# Designing a minibinder against a pteridine pyrophosphokinase from Oceanispirochaeta

A proline stands out in this site: a rigid, greasy residue on a loop, followed directly by an acidic aspartate. The target is 2-amino-4-hydroxy-6-hydroxymethyldihydropteridine pyrophosphokinase from Oceanispirochaeta, an enzyme of folate synthesis. All structures and binding outcomes described here were computed, and none was measured.

Target sequence: MNSYLGVGSNLDPKKNIKLALKELINQGFSIQKVSTHYRTEPLKHKENPSYINGIWCLNEYSGSRSSLKDILKNIETKCGRIRTDDPYSSRTLDLDIILHRDYISPDILTREFIFVPLLEIAPNLKLPGLGKLNACAAPSDRQRMQPLSDFTNELRRMIHE

Starting minibinder sequence: MKDAKTYIKLAKIIYAQLLGESEADKKYEKILKKIENAKSDEEVIKLYKEFVKEYNELEKALQ

The two are predicted to dock like this:
């Protein structure tokens, strides 16, 4: 059974997302698929940097949700601390569990930057106890997502296309 | 538009993920009842977002 991670960053996001993917691979995770990654606009404050968001499909991970979450928090800390001369720069890297075993992220139906790329890589995905994702999720007019094809292809090469 | 029944069903699934936390059980049972008794699809979605906010706060506290 595959697990699905939500990925986001708004501080040097291409660099931080690549570092996070590399670290996950170096720790022995098998990455089956990488969704299209999108540039997305902040919902509340336009002066904030835009995000890059995507979904990563892990081949079966036998550990608990808690153990996976601890690993992801460690990677967030490690990769989110890009050394810069600017002490005021944001260093946001978010790695969230979207699906793992019976766990379903509460955000899975409300955030287009989650369910759109998730449906791209898993169009027939069934949610435990809820049904098919493509029957549950609907687009929202409130979010804009611009595909980053070159960056997406770079990430896909990293996982052994 | 997303069906209010789908949000109610998801709220029940998320509540079941939290089952066994004594303080969480009381708080989330109350919110789940509000969601089930909501008068409109818009109210369901609003209440669901409030539920998720509290869920995320609890998840942080449990770590």

The proline is Pro106 of the target. Around it lie a greasy patch (Ile104, Leu109, Leu130), the aromatic Tyr103, and the basic pair Arg65 and Lys69. The starting binder met this surface with two helices. From helix 1, Lys2, Thr6, Tyr7, Lys9, Leu10, Ile13, Ile14 and Gln17 made contact; from helix 3, Tyr48, Val52, Tyr55 and Glu59 did most of the work.

1. The first design put leucine in place of Ile13 and arginine in place of Gln17, both on helix 1. It was far less likely to bind, by the model, than the starting design, which remained the best design so far. Ile13 had rested against the target's Gly129 and Leu130, while Gln17 had lain against Tyr103 and hydrogen-bonded to the backbone of Ile104. The model found no placement for the new binder that it could trust, so the replacement contacts cannot be read. Arginine's added bulk and charge may have been part of the problem, but the two substitutions were not separated.

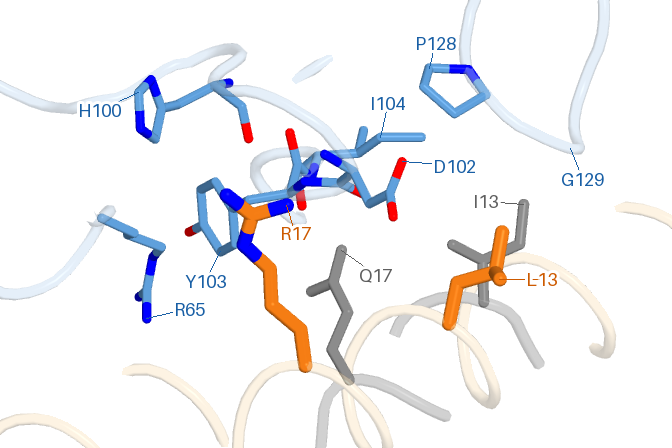
Leucine in place of Ile13 and arginine in place of Gln17, laid onto the earlier pose near the target's Tyr103, Ile104 and Gly129; old side chains are gray, new ones orange and target residues blue. Only one of the repeated predictions is pictured each time, with dashes for its possible hydrogen bonds; a bond that most other predictions lack is treated as absent in the text.

2. Next came leucine in place of Ile8 on helix 1 and methionine in place of Glu59 on helix 3. This design came out behind the best design so far in the prediction, and neither substitution was kept. Residue 8 had no steady contact with the target before or after. Glu59 had formed salt bridges with the target's Arg65 and Lys69, whereas Met59 only grazed Lys69. An uncharged side chain cannot pair with two basic residues, which probably contributed. Gln17 also lost its hydrogen bond to the backbone of Ile104.

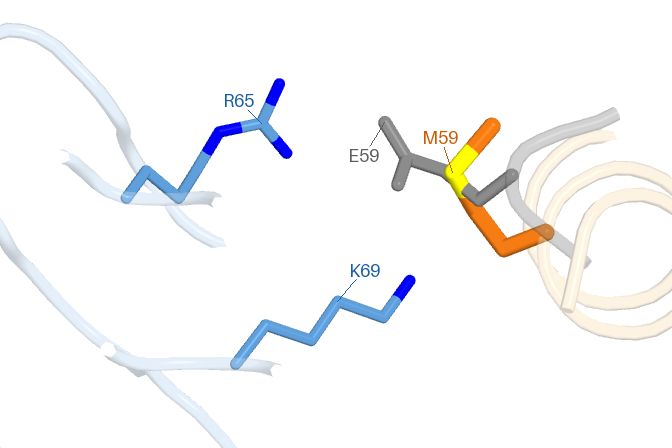
Methionine in place of Glu59, beside the target's Arg65 and Lys69.

3. This design carried isoleucine in place of Met1, histidine in place of Tyr7 and asparagine in place of Leu10. It scored far below the best design so far, which was left unchanged. Met1 had made only slight contact with the target's Ala138. Tyr7 had covered Leu109 and Thr110, and Leu10 had sat against Leu109 and Leu130. No reliable pose emerged for the variant. Asparagine is polar and a poor match for two leucines, a likely factor, though the substitutions were made together.

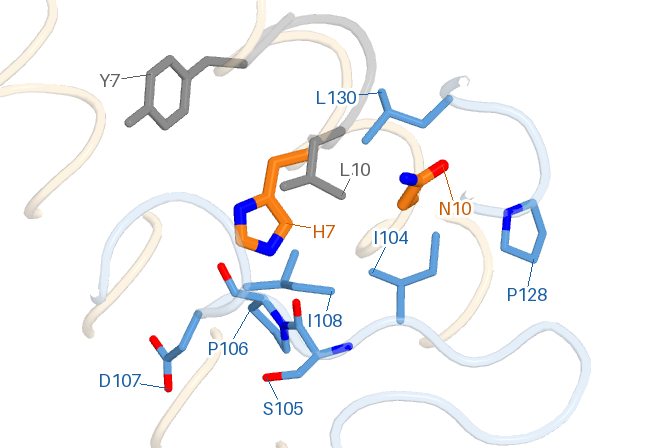
Histidine in place of Tyr7 and asparagine in place of Leu10, laid onto the earlier pose near the target's Ile108 and Leu130.

4. Methionine in place of Ile13 was combined with phenylalanine in place of Val52 on helix 3. By the model, the result was far less likely to bind than the best design so far, and both were dropped. Ile13 had lain against the target's Gly129 and Leu130, and Val52 against Pro106. Both newcomers are greasy, so lost greasiness is not the explanation; the larger phenylalanine may have been hard to fit. With no dependable pose, that remains a guess.

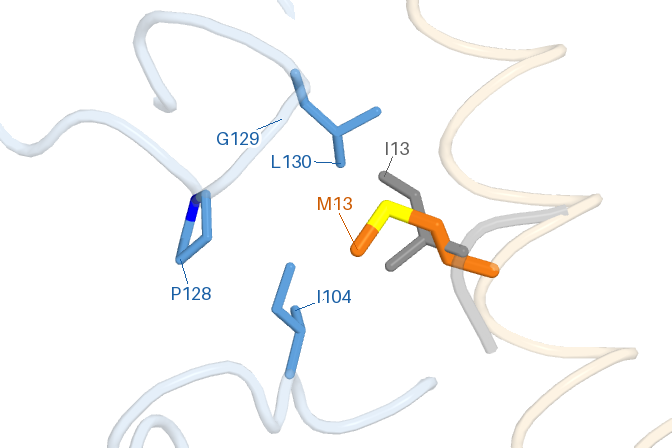
Methionine in place of Ile13, near the target's Gly129 and Leu130.

5. Here alanine stood in place of Lys2 and phenylalanine in place of Lys9, both on helix 1. The design was expected to be a much weaker binder than the best design so far, which carried on as before. Lys2 had rested against the target's Ala137 and Lys9 against Leu130. Alanine is much shorter than lysine and may have given up the first of these contacts. The model could not place the variant confidently, so the share of each substitution is unknown.

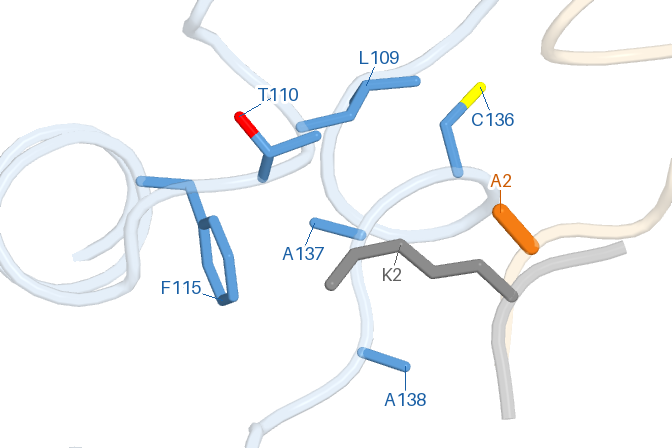
Alanine in place of Lys2, laid onto the earlier pose near the target's Cys136, Ala137 and Ala138.

6. Two basic residues entered helix 1: arginine in place of Tyr7 and lysine in place of Ile13. This design scored far below the best design so far, and neither was carried forward. Tyr7 had lain on the target's Leu109 and Thr110, and Ile13 on Gly129 and Leu130. Charged side chains pay a cost when pressed against greasy surface, which probably counted against both. The pose was again too uncertain to show where they went.

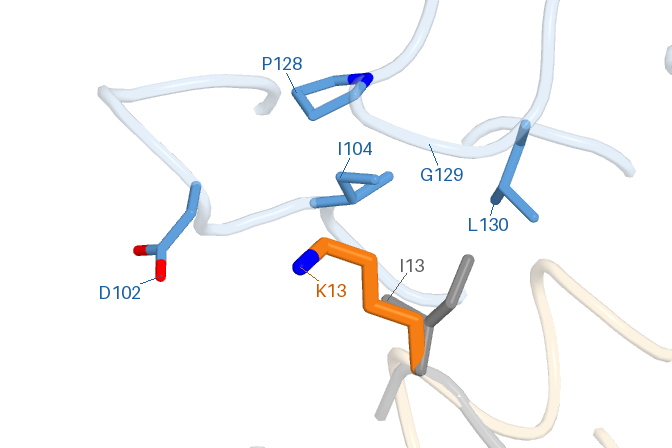
Lysine in place of Ile13, near the target's Ile104, Gly129 and Leu130.

7. The substitutions were proline in place of Lys9, methionine in place of Leu10 and histidine in place of Tyr55. The design came out behind in the prediction, so the best design so far stood. Lys9 and Leu10 had both met the target's Leu130, Leu10 had also touched Leu109, and Tyr55 had covered Pro106. Proline inside a helix usually disturbs it, and that is a plausible reason for the setback. The variant's own contacts could not be assigned.

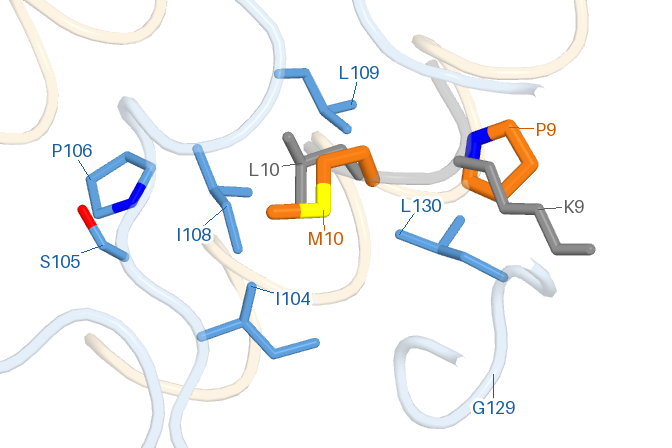
Proline in place of Lys9 and methionine in place of Leu10, near the target's Leu109 and Leu130.

8. Asparagine in place of Asp3 on helix 1 was paired with arginine in place of Lys60 on helix 3. This design was more likely to bind, by the model, and became the best design so far, with both substitutions carried forward. Neither position made steady contact with the target, before or after. Elsewhere, Thr6 gained a contact with the target's Leu130 and Lys49 one with Thr110. The contacts do not show how the substitutions brought this about, or which one mattered.

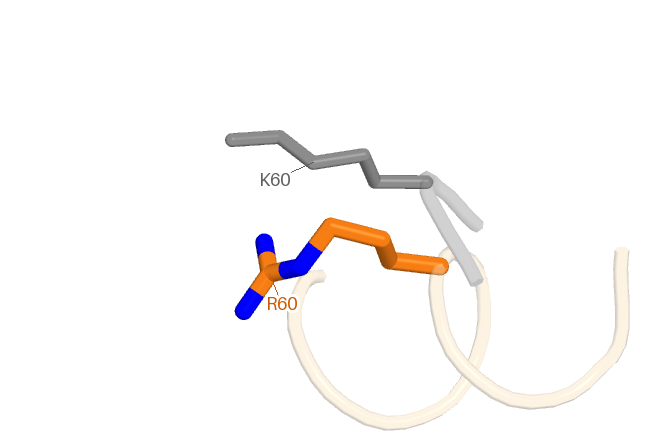
Arginine in place of Lys60, with no target residue close enough to be drawn.

9. Valine took the place of Thr6, alanine that of Leu47 and phenylalanine that of Tyr48. The prediction put this design below the best design so far, and none of the three was kept. Thr6 had rested on the target's Leu130 and Cys136; Val6 only brushed them and Leu109. Position 47 had no steady contact either way. Tyr48 had hydrogen-bonded to the backbone of Pro106 and lain against Thr110, while Phe48 made only light contact with Pro106. Phenylalanine lacks tyrosine's hydroxyl, so losing that hydrogen bond makes chemical sense. Lys49 also lost Thr110.

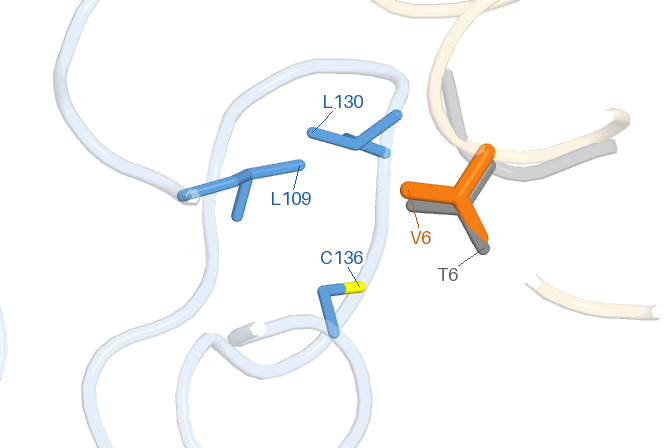
Valine in place of Thr6, near the target's Leu109, Leu130 and Cys136.

10. Helix 3 received leucine in place of Tyr48 and methionine in place of Val52. The design was expected to be a far weaker binder than the best design so far, which did not change. Tyr48 had reached the backbone of the target's Pro106 with a hydrogen bond and covered Thr110; Val52 had sat against Pro106. Leucine offers neither an aromatic ring nor a hydroxyl, a probable handicap at position 48. Without a trustworthy pose, the effect of Met52 could not be judged separately.

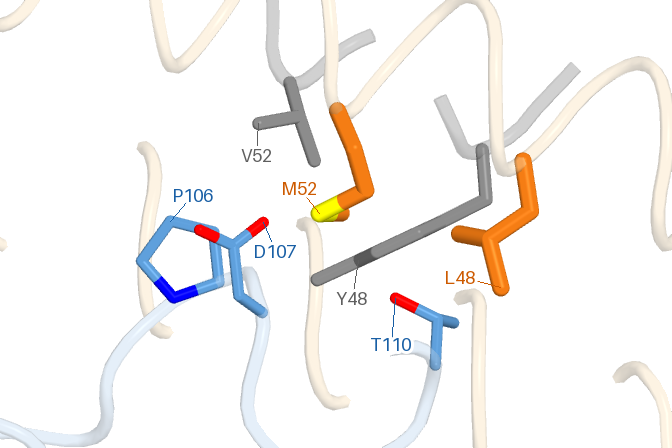
Leucine in place of Tyr48 and methionine in place of Val52, near the target's Pro106, Asp107 and Thr110.

11. This design had arginine in place of Gln17, methionine in place of Tyr48 and threonine in place of Lys49. It was far less likely to bind, by the model, and the best design so far was retained. Gln17 had lain against the target's Tyr103. Tyr48 had held the backbone of Pro106 and touched Thr110. Lys49 had also touched Thr110, although it sat near Arg111, a like charge. Methionine cannot replace tyrosine's hydrogen bond, which may explain part of the loss. No firm pose was available to test the rest.

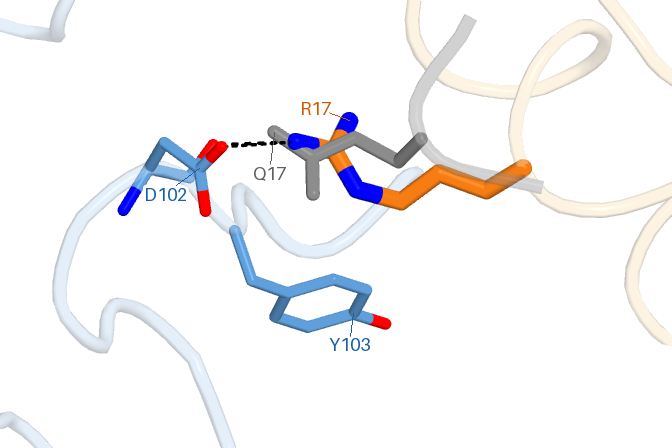
Arginine in place of Gln17, near the target's Asp102 and Tyr103.

12. Three helix 1 positions changed: glutamate in place of Lys9, asparagine in place of Leu10 and leucine in place of Ile14. The design scored far below the best design so far, and all three were discarded. Lys9 had touched the target's Leu130; Leu10 had covered Ile104, Leu109 and Leu130; Ile14 had lain against Pro106. Putting polar asparagine among three greasy residues was probably costly. The pose was not reliable enough to divide the blame.

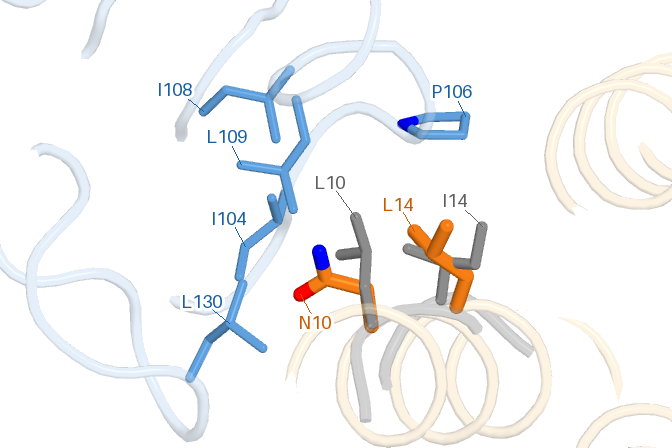
Asparagine in place of Leu10 and leucine in place of Ile14, laid onto the earlier pose near the target's Ile104, Pro106 and Leu109.

13. Histidine in place of Tyr7 was tried with alanine in place of Val52. It came out far behind the best design so far in the prediction, and neither substitution was adopted. Tyr7 had rested on the target's Leu109 and Thr110, and Val52 on Pro106. Histidine is smaller and more polar than tyrosine, so it may have covered the leucine less well. The variant had no confident placement, and this design alone cannot say which substitution did the harm.

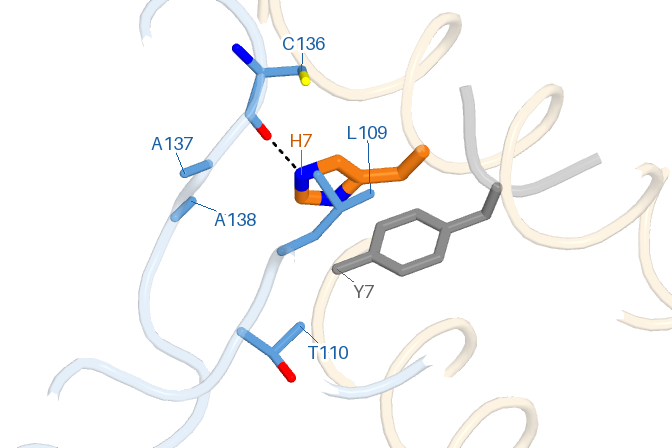
Histidine in place of Tyr7, near the target's Leu109 and Thr110.

14. Alanine in place of Val52 appeared again, now with arginine in place of Lys12 and phenylalanine in place of Tyr28 on helix 2. This design scored above the best design so far and replaced it, carrying all three forward. Positions 12 and 28 had no steady contact with the target. Ala52 still rested on Pro106, and nearby Asn56 gained a hydrogen bond to Asp107. Thr6 lost Cys136 and Lys49 lost Thr110. The smaller alanine may have eased the fit around Pro106. Since Ala52 was tolerated here, His7 becomes the likelier culprit in the previous design.

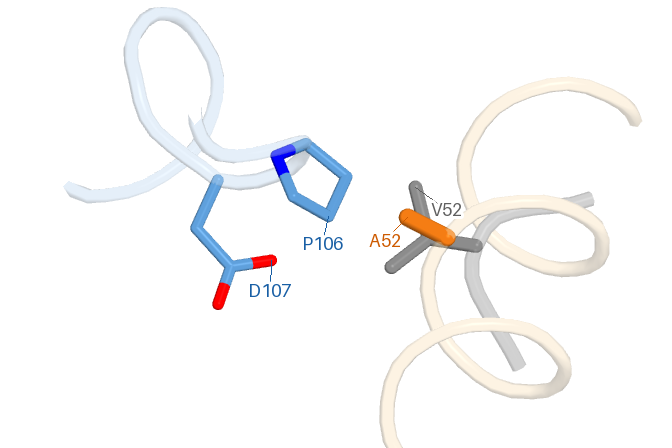
Alanine in place of Val52, near the target's Pro106 and Asp107.

15. Arginine in place of Asn3 was joined by glutamine in place of Glu59. The design was expected to be a weaker binder than the best design so far, and both were left behind. Asn3 had hydrogen-bonded to the backbone of the target's Ala137 and lain against that residue; Arg3 kept only the hydrogen bond. Glu59's salt bridges with Arg65 and Lys69 gave way to faint contact from Gln59. Glutamine is polar but uncharged, so the lost pairing is a reasonable suspect. Regained contacts from Thr6 to Cys136 and Lys49 to Thr110 did not make up the difference.

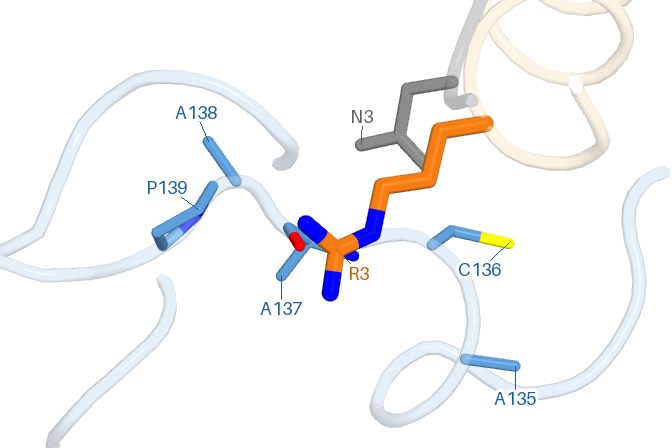
Arginine in place of Asn3, near the target's Cys136, Ala137 and Ala138.

16. The substitutions were arginine in place of Lys9, lysine in place of Ile14 and aspartate in place of Glu59. By the model, this design was less likely to bind than the best design so far, which held its place. Yet Arg9 improved on Lys9's light contact, resting on the target's Leu130 and hydrogen-bonding to its backbone. Lys14 stayed against Pro106 and added a hydrogen bond to the backbone of Ile104. Asp59 kept the salt bridge with Arg65 but lost the one with Lys69, perhaps because aspartate is shorter. Gln17 exchanged Tyr103 for a hydrogen bond to the backbone of Asp102. More hydrogen bonds did not mean a better prediction.

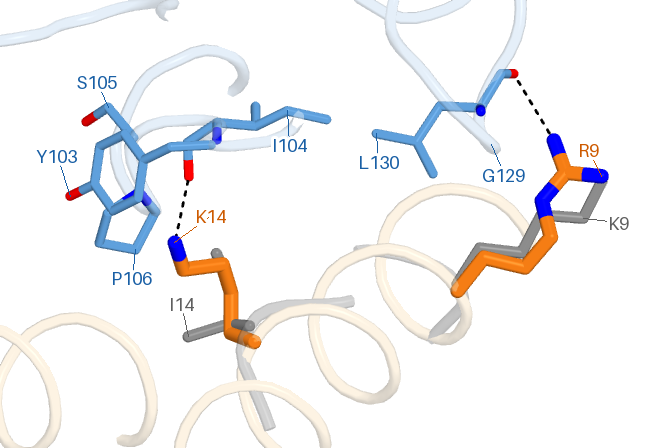
Arginine in place of Lys9 and lysine in place of Ile14, near the target's Ile104, Pro106 and Leu130.

17. Phenylalanine in place of Ile14 was combined with threonine in place of Tyr55. The design fell far below the best design so far in the prediction, and both were rejected. Ile14 and Tyr55 had each lain against the target's Pro106, one from each helix. Threonine is small and has no ring, so it probably covered the proline poorly. The model gave no dependable pose, leaving the part played by Phe14 open.

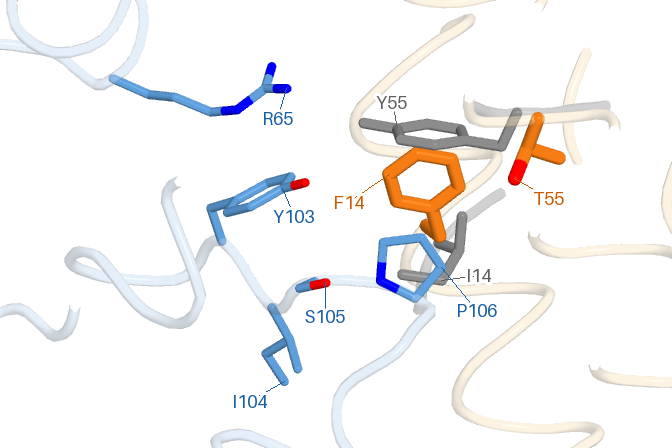
Phenylalanine in place of Ile14 and threonine in place of Tyr55, near the target's Ile104 and Pro106.

18. On helix 3, leucine stood in place of Tyr55 and lysine in place of Glu59. This design was far less likely to bind, by the model, and the best design so far was kept. Tyr55 had covered the target's Pro106; Leu55 only skimmed it and Leu109. Lys59 could no longer pair with Arg65 and Lys69, being basic itself, and instead formed a salt bridge with Asp107 and rested on Pro106. The whole binder shifted, and Tyr48 lost both its hydrogen bond to the backbone of Pro106 and its contact with Thr110. The reversed charge probably helped drive the change.

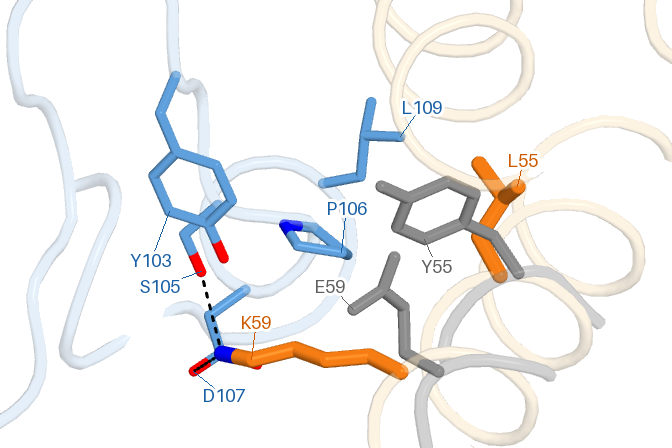
Leucine in place of Tyr55 and lysine in place of Glu59, with the old binder laid onto the new pose near the target's Pro106 and Asp107.

19. Glycine in place of Ser22 and threonine in place of Ser40, both in loops, accompanied histidine in place of Asn56 on helix 3. The design came out ahead of the best design so far in the prediction, and all three were carried forward. The loop positions had no steady contact with the target. His56 kept the hydrogen bond to Asp107 and also rested against it, perhaps because its ring is larger than asparagine's side chain. Ala52 lost its contact with Pro106. The loop substitutions may have contributed in ways the contacts do not show.

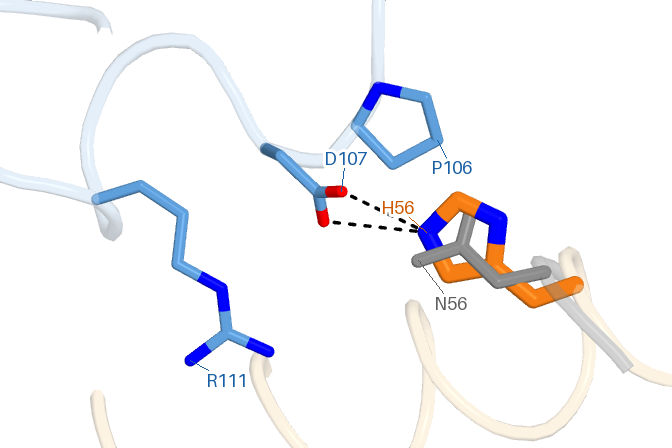
Histidine in place of Asn56, near the target's Pro106 and Asp107.

That last design was the best overall, and the model rated it far more likely to bind than the starting design. It carried Asn3, Arg12, Gly22, Phe28, Thr40, Ala52, His56 and Arg60. Its pose was predicted with confidence, including salt bridges from Glu21 to the target's Arg65 and from Lys49 to Asp141.

Final minibinder sequence: MKNAKTYIKLARIIYAQLLGEGEADKKFEKILKKIENAKTDEEVIKLYKEFAKEYHELERALQ

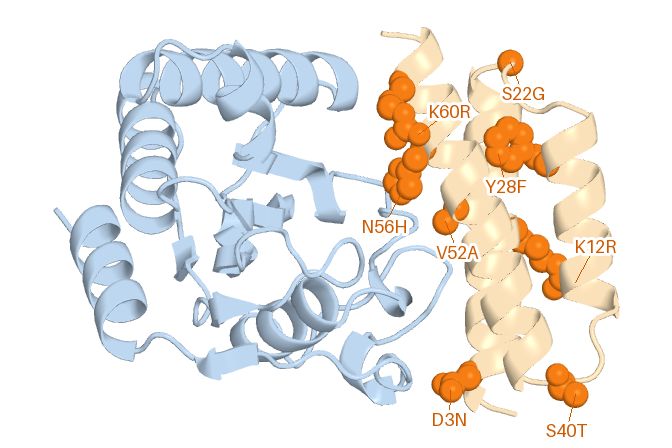
The whole final complex, with the target pale blue, the binder pale orange and the side chains that differ from the start shown as orange spheres.

What this target wants, as far as the predictions go, is a greasy and aromatic core with charge placed at its edge. On helix 1, they favor keeping Tyr7 over Leu109 and Thr110, Leu10 among Ile104, Leu109 and Leu130, Ile13 on Gly129 and Leu130, and Ile14 on Pro106. Every substitution tried at these four positions sat in a design that fell behind, including greasy ones, so shape may matter as well as greasiness. The case against histidine at position 7 is the clearest, because its partner Ala52 was later accepted. Lys9 and Gln17 are also best left alone on this evidence.

On helix 3, the predictions favor tyrosine at 48 and 55, for the Pro106 backbone and the Pro106 surface respectively. They favor a small residue at 52, and histidine at 56 to meet Asp107. Position 59 wants glutamate facing Arg65 and Lys69: designs with methionine, glutamine, aspartate or lysine there all lost ground, though never with that substitution alone.

The things to avoid are charge or strong polarity against the leucines, bulk at position 52, and a basic residue at position 59. The gains that came with substitutions away from the interface remain unexplained, and testing those one at a time would show which are worth keeping.